# Mutating a minibinder against an archaeal Mut7-C RNase domain protein

The target is a Mut7-C RNase domain-containing protein from Archaea.

Target sequence: MLGSLARWLRMIGYDTVYDKTLDDGAIANLARSEGRFVLTRDKELAKEPGAFFVEADDIDSQLKAVATKFGLKYNDERIRCSTCNGDLHDLPKEQAQSSVPEGAFAANDKFWKCDKCGKMYWKGTHWLGIMERLKRLSLT

Starting binder sequence: QRLTAAEARRLFRRVMAALENGDTARLRALRDEVARLFDTDQIGLLSPAEQRQIRERYLPYAIRVRPSAN

Folding the sequences together gives this model.
């Protein structure tokens, strides 16, 4: 139940891999070999070095707990694709017209595109809700 | 288990040197030691500026989330 957490960590600027298919031994070994910490709700896995238990069930509590533990903060320059963890690049507005809804194109001057999956991003009204949540959780 | 302030500062310098050199193998090798600062709540042994360097330069590469089986 940490898929939402992974998406939010990417949105605040952290390279976050989300594995659904590996067993606990494989996850611990792979994370160690990659130099990554593991966030898990499995108490046995959390006993491994560099694995951290996420007790809370709701996304706000999860995100606040992880951010408090590690001192995480939103970094506008490090935002990653929430869907696939890919890097985002600036896309000139004129190149975004065919790839975004007409209203989004008209209302926004800046766009980003994921290098890996091609998903488009812009700071519209949805973005305001994201920023409000981050501010409420003291992540900004 | 618990580090001294000198050990924490030495670890910090090793992490920063690895980041500066792009030494990904060294960064991977240092992971368990860096995790110990967080496992034991000892990040405060580092100065505020040093803590910011860990947050901004090290942690972006260090997080994996595993879905719960339950």
């Amino acid at each position: 139940m940490l898929g939402s957490l992974a998406r939010w960590l990417r949105m605040i600027g952290y390279d976050t891999v989300y594995d659904k298919t590996l067993d606990d031994g494989a996850i611990a070994n792979l994370a160690r070999s990659e130099g990554r910490f593991v966030l898990t709700r499995d108490k046995e896995l959390a006993k491994e070095p560099g694995a951290f238990f996420v007790e809370a069930d709701d996304i706000d509590s999860q995100l606040k707990a992880v951010a408090t533990k590690f001192g995480l903060k939103y970094n506008d320059e490090r935002i990653r694709c929430s869907t696939c963890n890919g890097d985002l690049h600036d896309l000139p507005k004129e190149q975004a017209q065919s790839s975004v809804p007409e209203g989004a194109f008209a209302a926004n001057d800046k766009f980003w595109k994921c290098d890996k999956c091609g998903k488009m991003y812009w700071k519209g009204t949805h973005w305001l809700g994201i920023m409000e949540r981050l501010k409420r959780l003291s992540l900004t | 288990q618990r580090l001294t302030a000198a050990e924490a500062r030495r670890l910090f310098r090793r992490v920063m040197a690895a980041l500066e050199n792009g030494d990904t193998a060294r960064l991977r090798a240092l992971r368990d030691e860096v995790a110990r600062l967080f496992d034991t709540d000892q990040i405060g042994l580092l100065s505020p500026a040093e803590q910011r360097q860990i947050r901004e330069r090290y942690l972006p590469y260090a997080i994996r989330v595993r879905p719960s089986a339950n």

Every structure and binding outcome described here comes from computation rather than measurement.

## Round 1: R31->P and L59->A

The modeled complex suggests that R31->P with L59->A loosens binding relative to the starting design, our first incumbent. Binder R31, in helix 2, lies against target R32, G35, R36, F37 and G50 and hydrogen-bonds to the backbone of R36 and P49. Binder L59, in the loop after helix 3, touches target F37 and F70.

The mutant cannot be placed reliably. Proline may disrupt the helix and alanine offers little hydrophobic surface, so either could be responsible. Neither is kept.

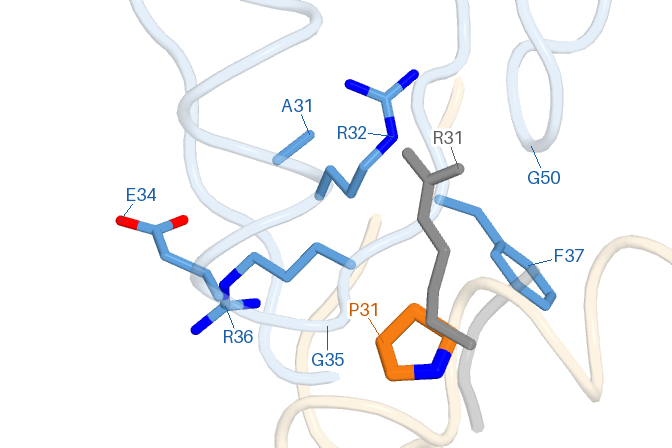
R31->P overlaid on the earlier pose near target R32, G35, R36 and F37, with the old side chain gray, the new one orange and target residues blue. Here and below, any dashes link polar atoms that lie close in one sampled model; some don't hold up in repeat predictions, and the text doesn't count them.

## Round 2: E56->R and P60->W

If E56->R and P60->W are applied, binding is predicted to go down. Binder E56, in helix 3, only grazes target R78. Loop residue P60 rests on target Y14 and R78 and forms a backbone hydrogen bond with target D15.

No dependable pose emerges. A bulky tryptophan may not fit where the compact proline sits, or the new arginine may repel target R78. The incumbent stays.

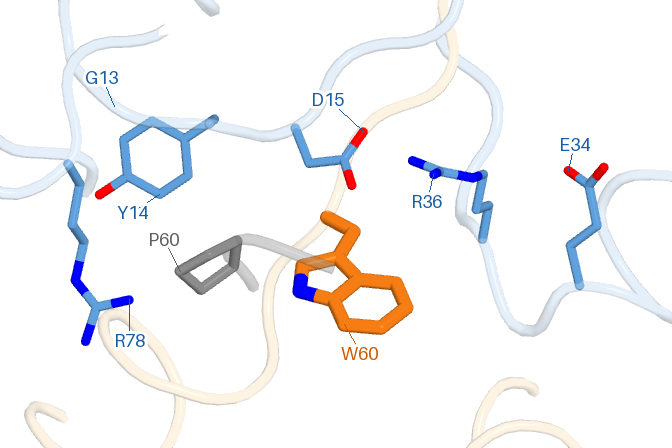
P60->W overlaid on the earlier pose beside target Y14, D15 and R78.

## Round 3: Y61->F, I63->A and S68->A

It seems that Y61->F, I63->A and S68->A together are inconsequential for predicted binding. The pose shifts, however. Binder loop residue 61, previously marginal, now nestles among target Y14, T16, F37, L39, F70 and L72. In the binder's strand, A63 gives up isoleucine's contacts with target Y14 and L39 and touches L2, while A68 loses serine's contact with target R41.

The phenylalanine plausibly takes over the hydrophobic space that isoleucine vacates, so an unchanged outcome can conceal offsetting effects. None of the mutations is retained.

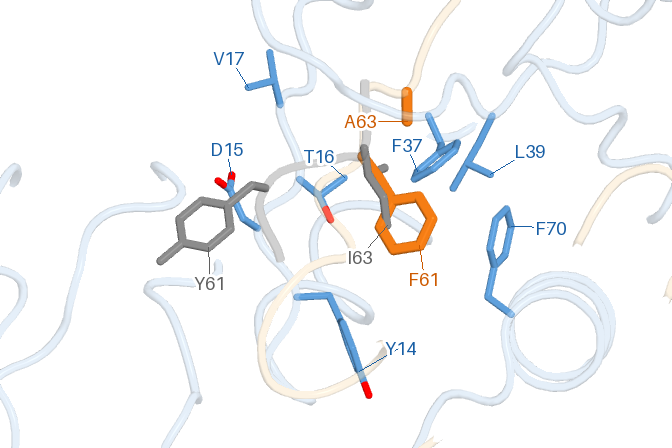
Y61->F and I63->A, with the old binder overlaid on the new pose, near target Y14, T16, F37, L39 and F70.

## Round 4: F38->M and L59->A

F38->M with L59->A likely makes a looser binder than the incumbent. Binder F38, in helix 2, sits against target F37, F52 and F70, and binder L59 shares F37 and F70 with it.

The mutant's placement is uncertain. Both mutations strip hydrophobic bulk from the same aromatic patch, which suggests that the patch matters without showing which loss costs more. Both are discarded.

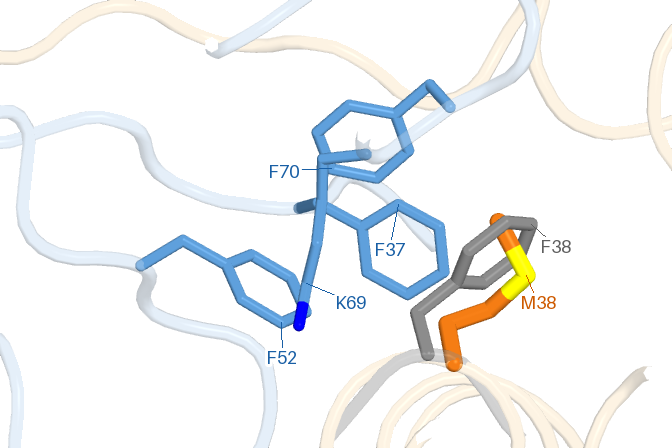
F38->M beside target F37, F52, K69 and F70.

## Round 5: R64->E

The modeled complex suggests that R64->E does not appreciably change binding. In the binder's strand, R64 forms salt bridges with target D19 and E34 and lies along V17, I27, L30 and the like-charged R36. Glutamate loses the salt bridges and the L30 contact, and sits near target E34, but keeps the backbone hydrogen bonds to target F37 and L39. Elsewhere, binder E56 gains a salt bridge with target R78.

Tolerance of a charge reversal hints that backbone pairing matters more here than charge. R64 stays.

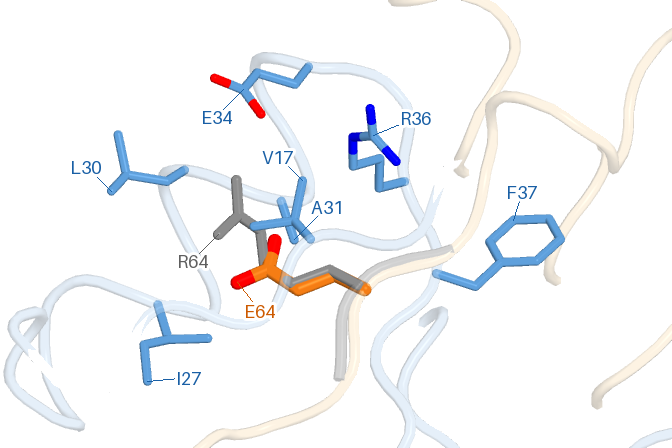
R64->E among target V17, I27, L30, E34 and R36.

## Round 6: F38->G and R55->I

With F38->G and R55->I applied, binding is expected to fall. Glycine removes the binder's ring from target F37, F52 and F70 and tends to destabilize helices. In helix 3, isoleucine lacks the side-chain donor with which R55 hydrogen-bonds to the backbone of target G71.

The model finds no convincing arrangement, and the two effects cannot be separated. The incumbent is unchanged.

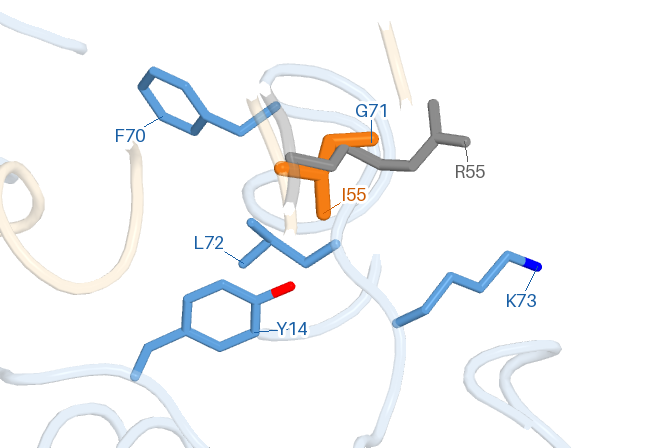
R55->I near target F70, G71, L72 and K73.

## Round 7: F38->A, R64->V and P67->R

The combination of F38->A, R64->V and P67->R appears unfavorable to predicted binding. Besides removing the helix 2 ring, it shortens the side chain at binder position 64 and replaces strand residue P67, which rests on target Y18, D19 and K20.

Again the binder has no trustworthy pose, and the set is dropped. Every variant so far that lacks the ring at 38 has fared worse, although each carries other mutations too.

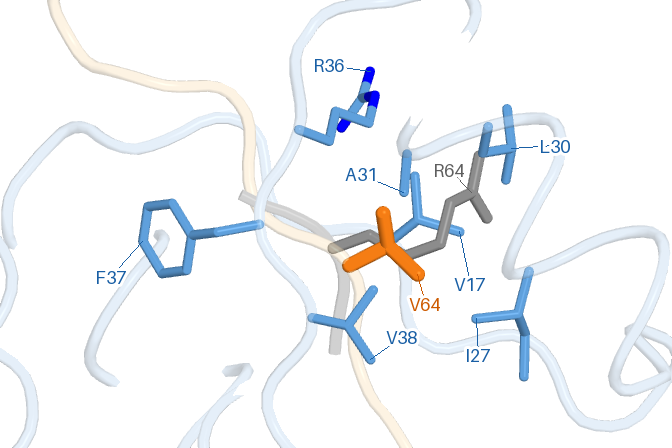
R64->V facing target V17, I27, L30, A31 and R36.

## Round 8: R31->N

R31->N likely makes the binder looser than the incumbent. This single mutation is enough to leave the docking unresolved. Asparagine is polar but short, and probably cannot both lie along target G35, R36 and F37 and reach the backbone of target R36 and P49.

Arginine therefore seems useful here even though the target's positively charged R32 is close by. R31 is kept.

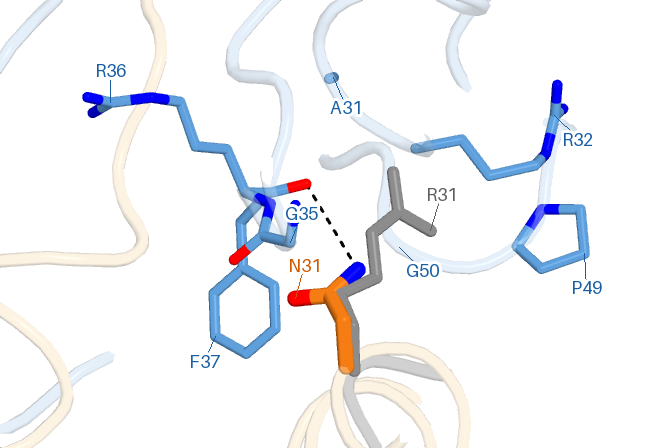
R31->N near target R32, G35, R36, F37 and P49.

## Round 9: D32->F

The model indicates that D32->F leaves binding about the same. This helix 2 position trades a salt bridge with target R32 for packing against target F37, P49 and G50. Meanwhile, binder R31 loses its contacts with target P49 and G50, and binder D41 loses its salt bridge with target K69.

The new packing may simply offset those losses. D32 remains.

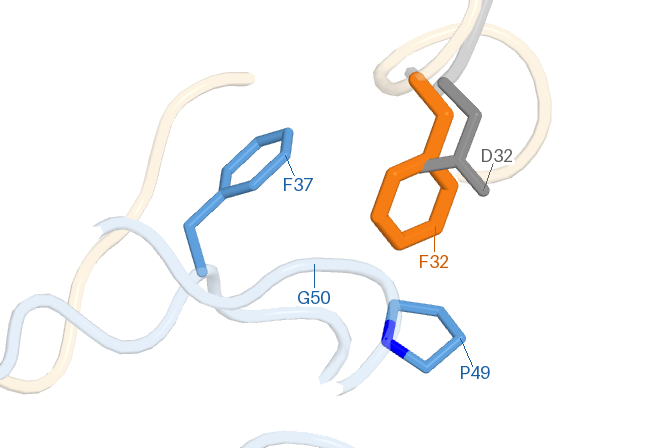
D32->F, with the old binder overlaid on the new pose, beside target F37, P49 and G50.

## Round 10: R66->E

If R66->E is applied, predicted binding goes up by a large margin. Strand residue R66 forms a salt bridge with target D24 and a hydrogen bond to the backbone of target L22. Glutamate gives these up, keeps the contact with target I27 and the backbone pairing with L39, and now packs against target T40 and L45, hydrogen-bonding to T40.

Settling against T40 and L45 may help, but E66 also sits near the acidic target residues D24 and D42, so the contacts do not fully explain so large a gain. This mutant becomes the incumbent.

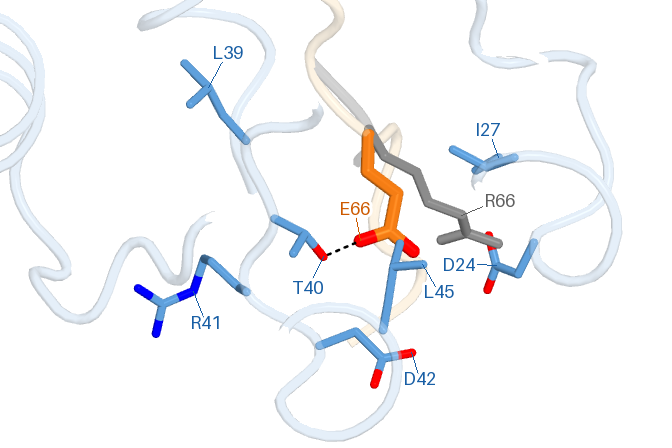
R66->E among target D24, I27, T40, D42 and L45.

## Round 11: E56->T and I63->N

E56->T with I63->N seems strongly unfavorable to predicted binding. In the incumbent, binder E56 hydrogen-bonds to target N75 and forms a salt bridge with R78, while binder I63 packs against target Y14, T16 and L39.

The mutant has no well-defined position on the target. Threonine cannot make the salt bridge, and asparagine brings a polar amide to a largely hydrophobic site, so both are plausible causes. Neither is adopted.

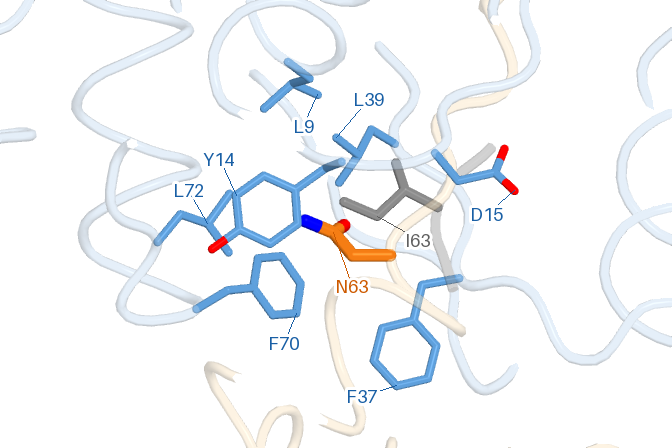
I63->N near target L9, Y14, F37, L39 and F70.

## Round 12: L59->G

L59->G likely makes a much looser binder than the incumbent. Leucine's contacts with target F37 and F70 vanish. The neighboring binder residue P60 also loses its hold on target Y14 and R78 and its backbone hydrogen bond with D15, although binder Y61 picks up Y14.

With only one mutation in play, we can infer that L59 both covers the aromatic patch and steadies the loop. This fits the L59->A results in rounds 1 and 4, and L59 stays.

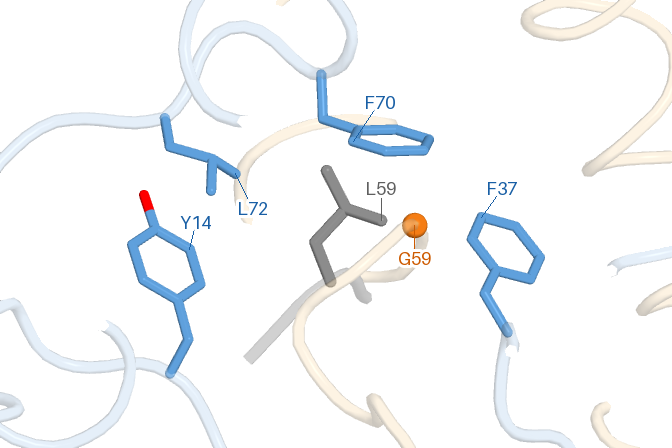
L59->G beside target Y14, F37, F70 and L72.

## Round 13: F38->Y and R64->F

The modeled complex suggests that F38->Y with R64->F tightens binding. Binder Y38 preserves the ring's contacts with target F37, F52 and F70. Binder F64 gives up the salt bridge with target E34, but keeps V17, L30 and R36 and adds L22, I27, A31 and V38, with its backbone pairing intact.

A ring suits that mostly hydrophobic pocket, making F64 the likelier contributor, though this round cannot prove it. Both mutations enter the incumbent.

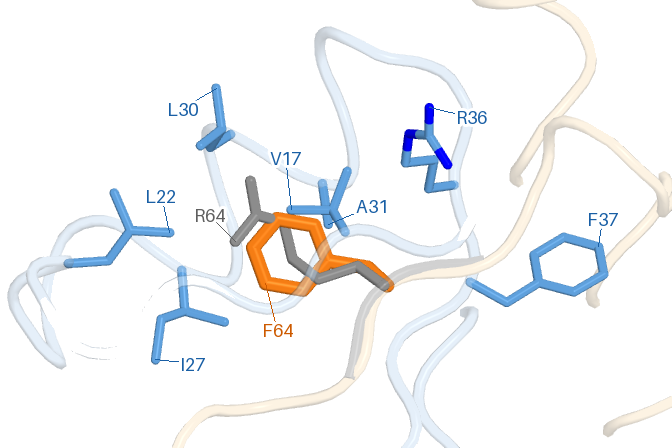
R64->F among target V17, L22, I27, L30, A31 and R36.

## Round 14: L11->I, D39->S and E66->R

If L11->I, D39->S and E66->R are applied, binding is predicted to rise. Binder position 11, in helix 1, makes no lasting target contact before or after. In helix 2, S39 stays on target F52 but loses aspartate's hydrogen bond to the backbone of G50, and nearby binder A35 gains contact with F52. The restored R66 forms salt bridges with target D24 and D42.

Unlike the original arginine, it also packs against target T40 and L45, as glutamate did. That seating may matter more than charge, which would reconcile this result with round 10. No single mutation can be credited, and all three carry forward.

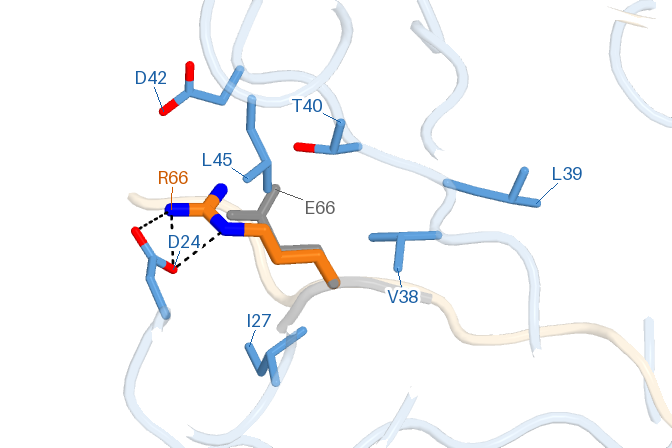
E66->R among target D24, T40, D42 and L45.

## Round 15: F64->S

F64->S appears unfavorable to predicted binding. Serine keeps the backbone hydrogen bonds with target F37 and L39 and still touches R36, but loses target V17, I27, L30, A31 and V38. Binder I63 also slips off target Y14.

Because the backbone pairing survives, the loss probably reflects the emptied pocket, supporting our reading of round 13. F64 is retained.

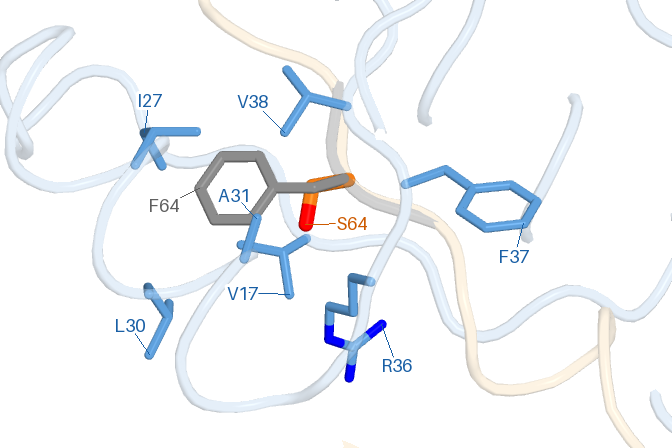
F64->S facing target V17, I27, L30, A31 and V38.

## Round 16: D32->L, L59->M and I63->A

Together, D32->L, L59->M and I63->A likely make a far looser binder. The pose shifts. Binder L32 touches target P49, and M59 keeps target F70 and L72 while adding F37. Binder A63 loses target Y14, T16 and L39, and its backbone now pairs with target F37 instead of V17.

A displaced strand is a plausible cause. I63->A was tolerated in round 3, but there F61 was available to fill in. The blame cannot be assigned with certainty, and the incumbent stands.

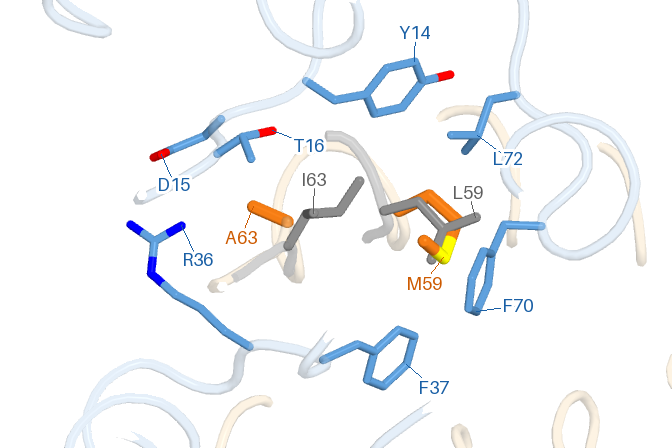
I63->A and L59->M near target Y14, D15, T16, F37, F70 and L72.

## Round 17: Y58->W and V65->Q

The model suggests that Y58->W with V65->Q loosens binding greatly. In helix 3, tryptophan touches target F37 just as tyrosine does. In the strand, V65 packs against target L2, A6, T16, Y18 and L39. Glutamine keeps A6 and Y18, adds L5 and hydrogen-bonds to the A6 backbone, but loses L2, T16 and L39.

A longer, polar side chain probably suits this hydrophobic site poorly, although a cost from tryptophan cannot be excluded. Neither mutation is kept.

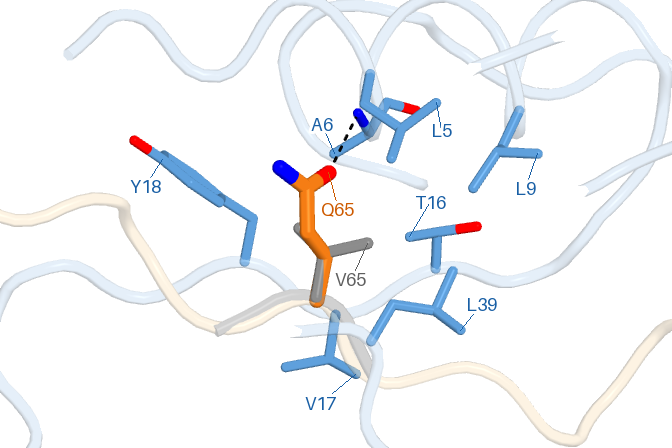
V65->Q among target L5, A6, T16, Y18 and L39.

## The final design and what the target wants

The best design overall is the incumbent from round 14, which is predicted to bind far better than the start and has a confidently modeled interface. It carries L11->I, F38->Y, D39->S and R64->F, with position 66 back at arginine.

Final binder sequence: QRLTAAEARRIFRRVMAALENGDTARLRALRDEVARLYSTDQIGLLSPAEQRQIRERYLPYAIFVRPSAN

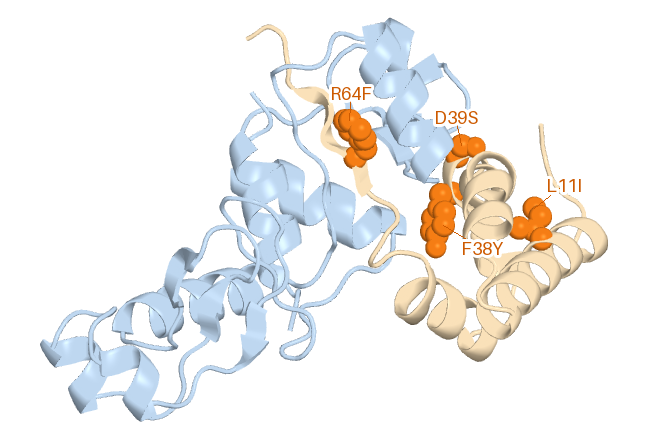
The whole final complex, with the target pale blue, the binder pale orange and side chains that differ from the start as orange spheres.

The predictions favor a binder strand, spanning roughly positions 62 to 66, whose backbone pairs with target V17, F37 and L39. Its side chains should fill the hydrophobic sites on either side: isoleucine at 63 against target Y14 and L39, phenylalanine at 64 among target V17, I27, L30 and V38, and valine at 65 against target L2, A6 and L39. Position 66 accepts either charge, and both favored versions rest on target T40 and L45.

Beside the strand, the predictions favor covering the target's aromatic patch of F37, F52 and F70 with a ring at binder position 38 and leucine at 59. They also favor the long arginine at binder position 31, reaching the target backbone at R36 and P49.

Avoid shortening R31, L59 or F64, each of which weakens predicted binding in a single mutation. Removing the ring at 38, enlarging P60, or making 63 or 65 polar also looks risky, though that evidence comes only from combined mutations.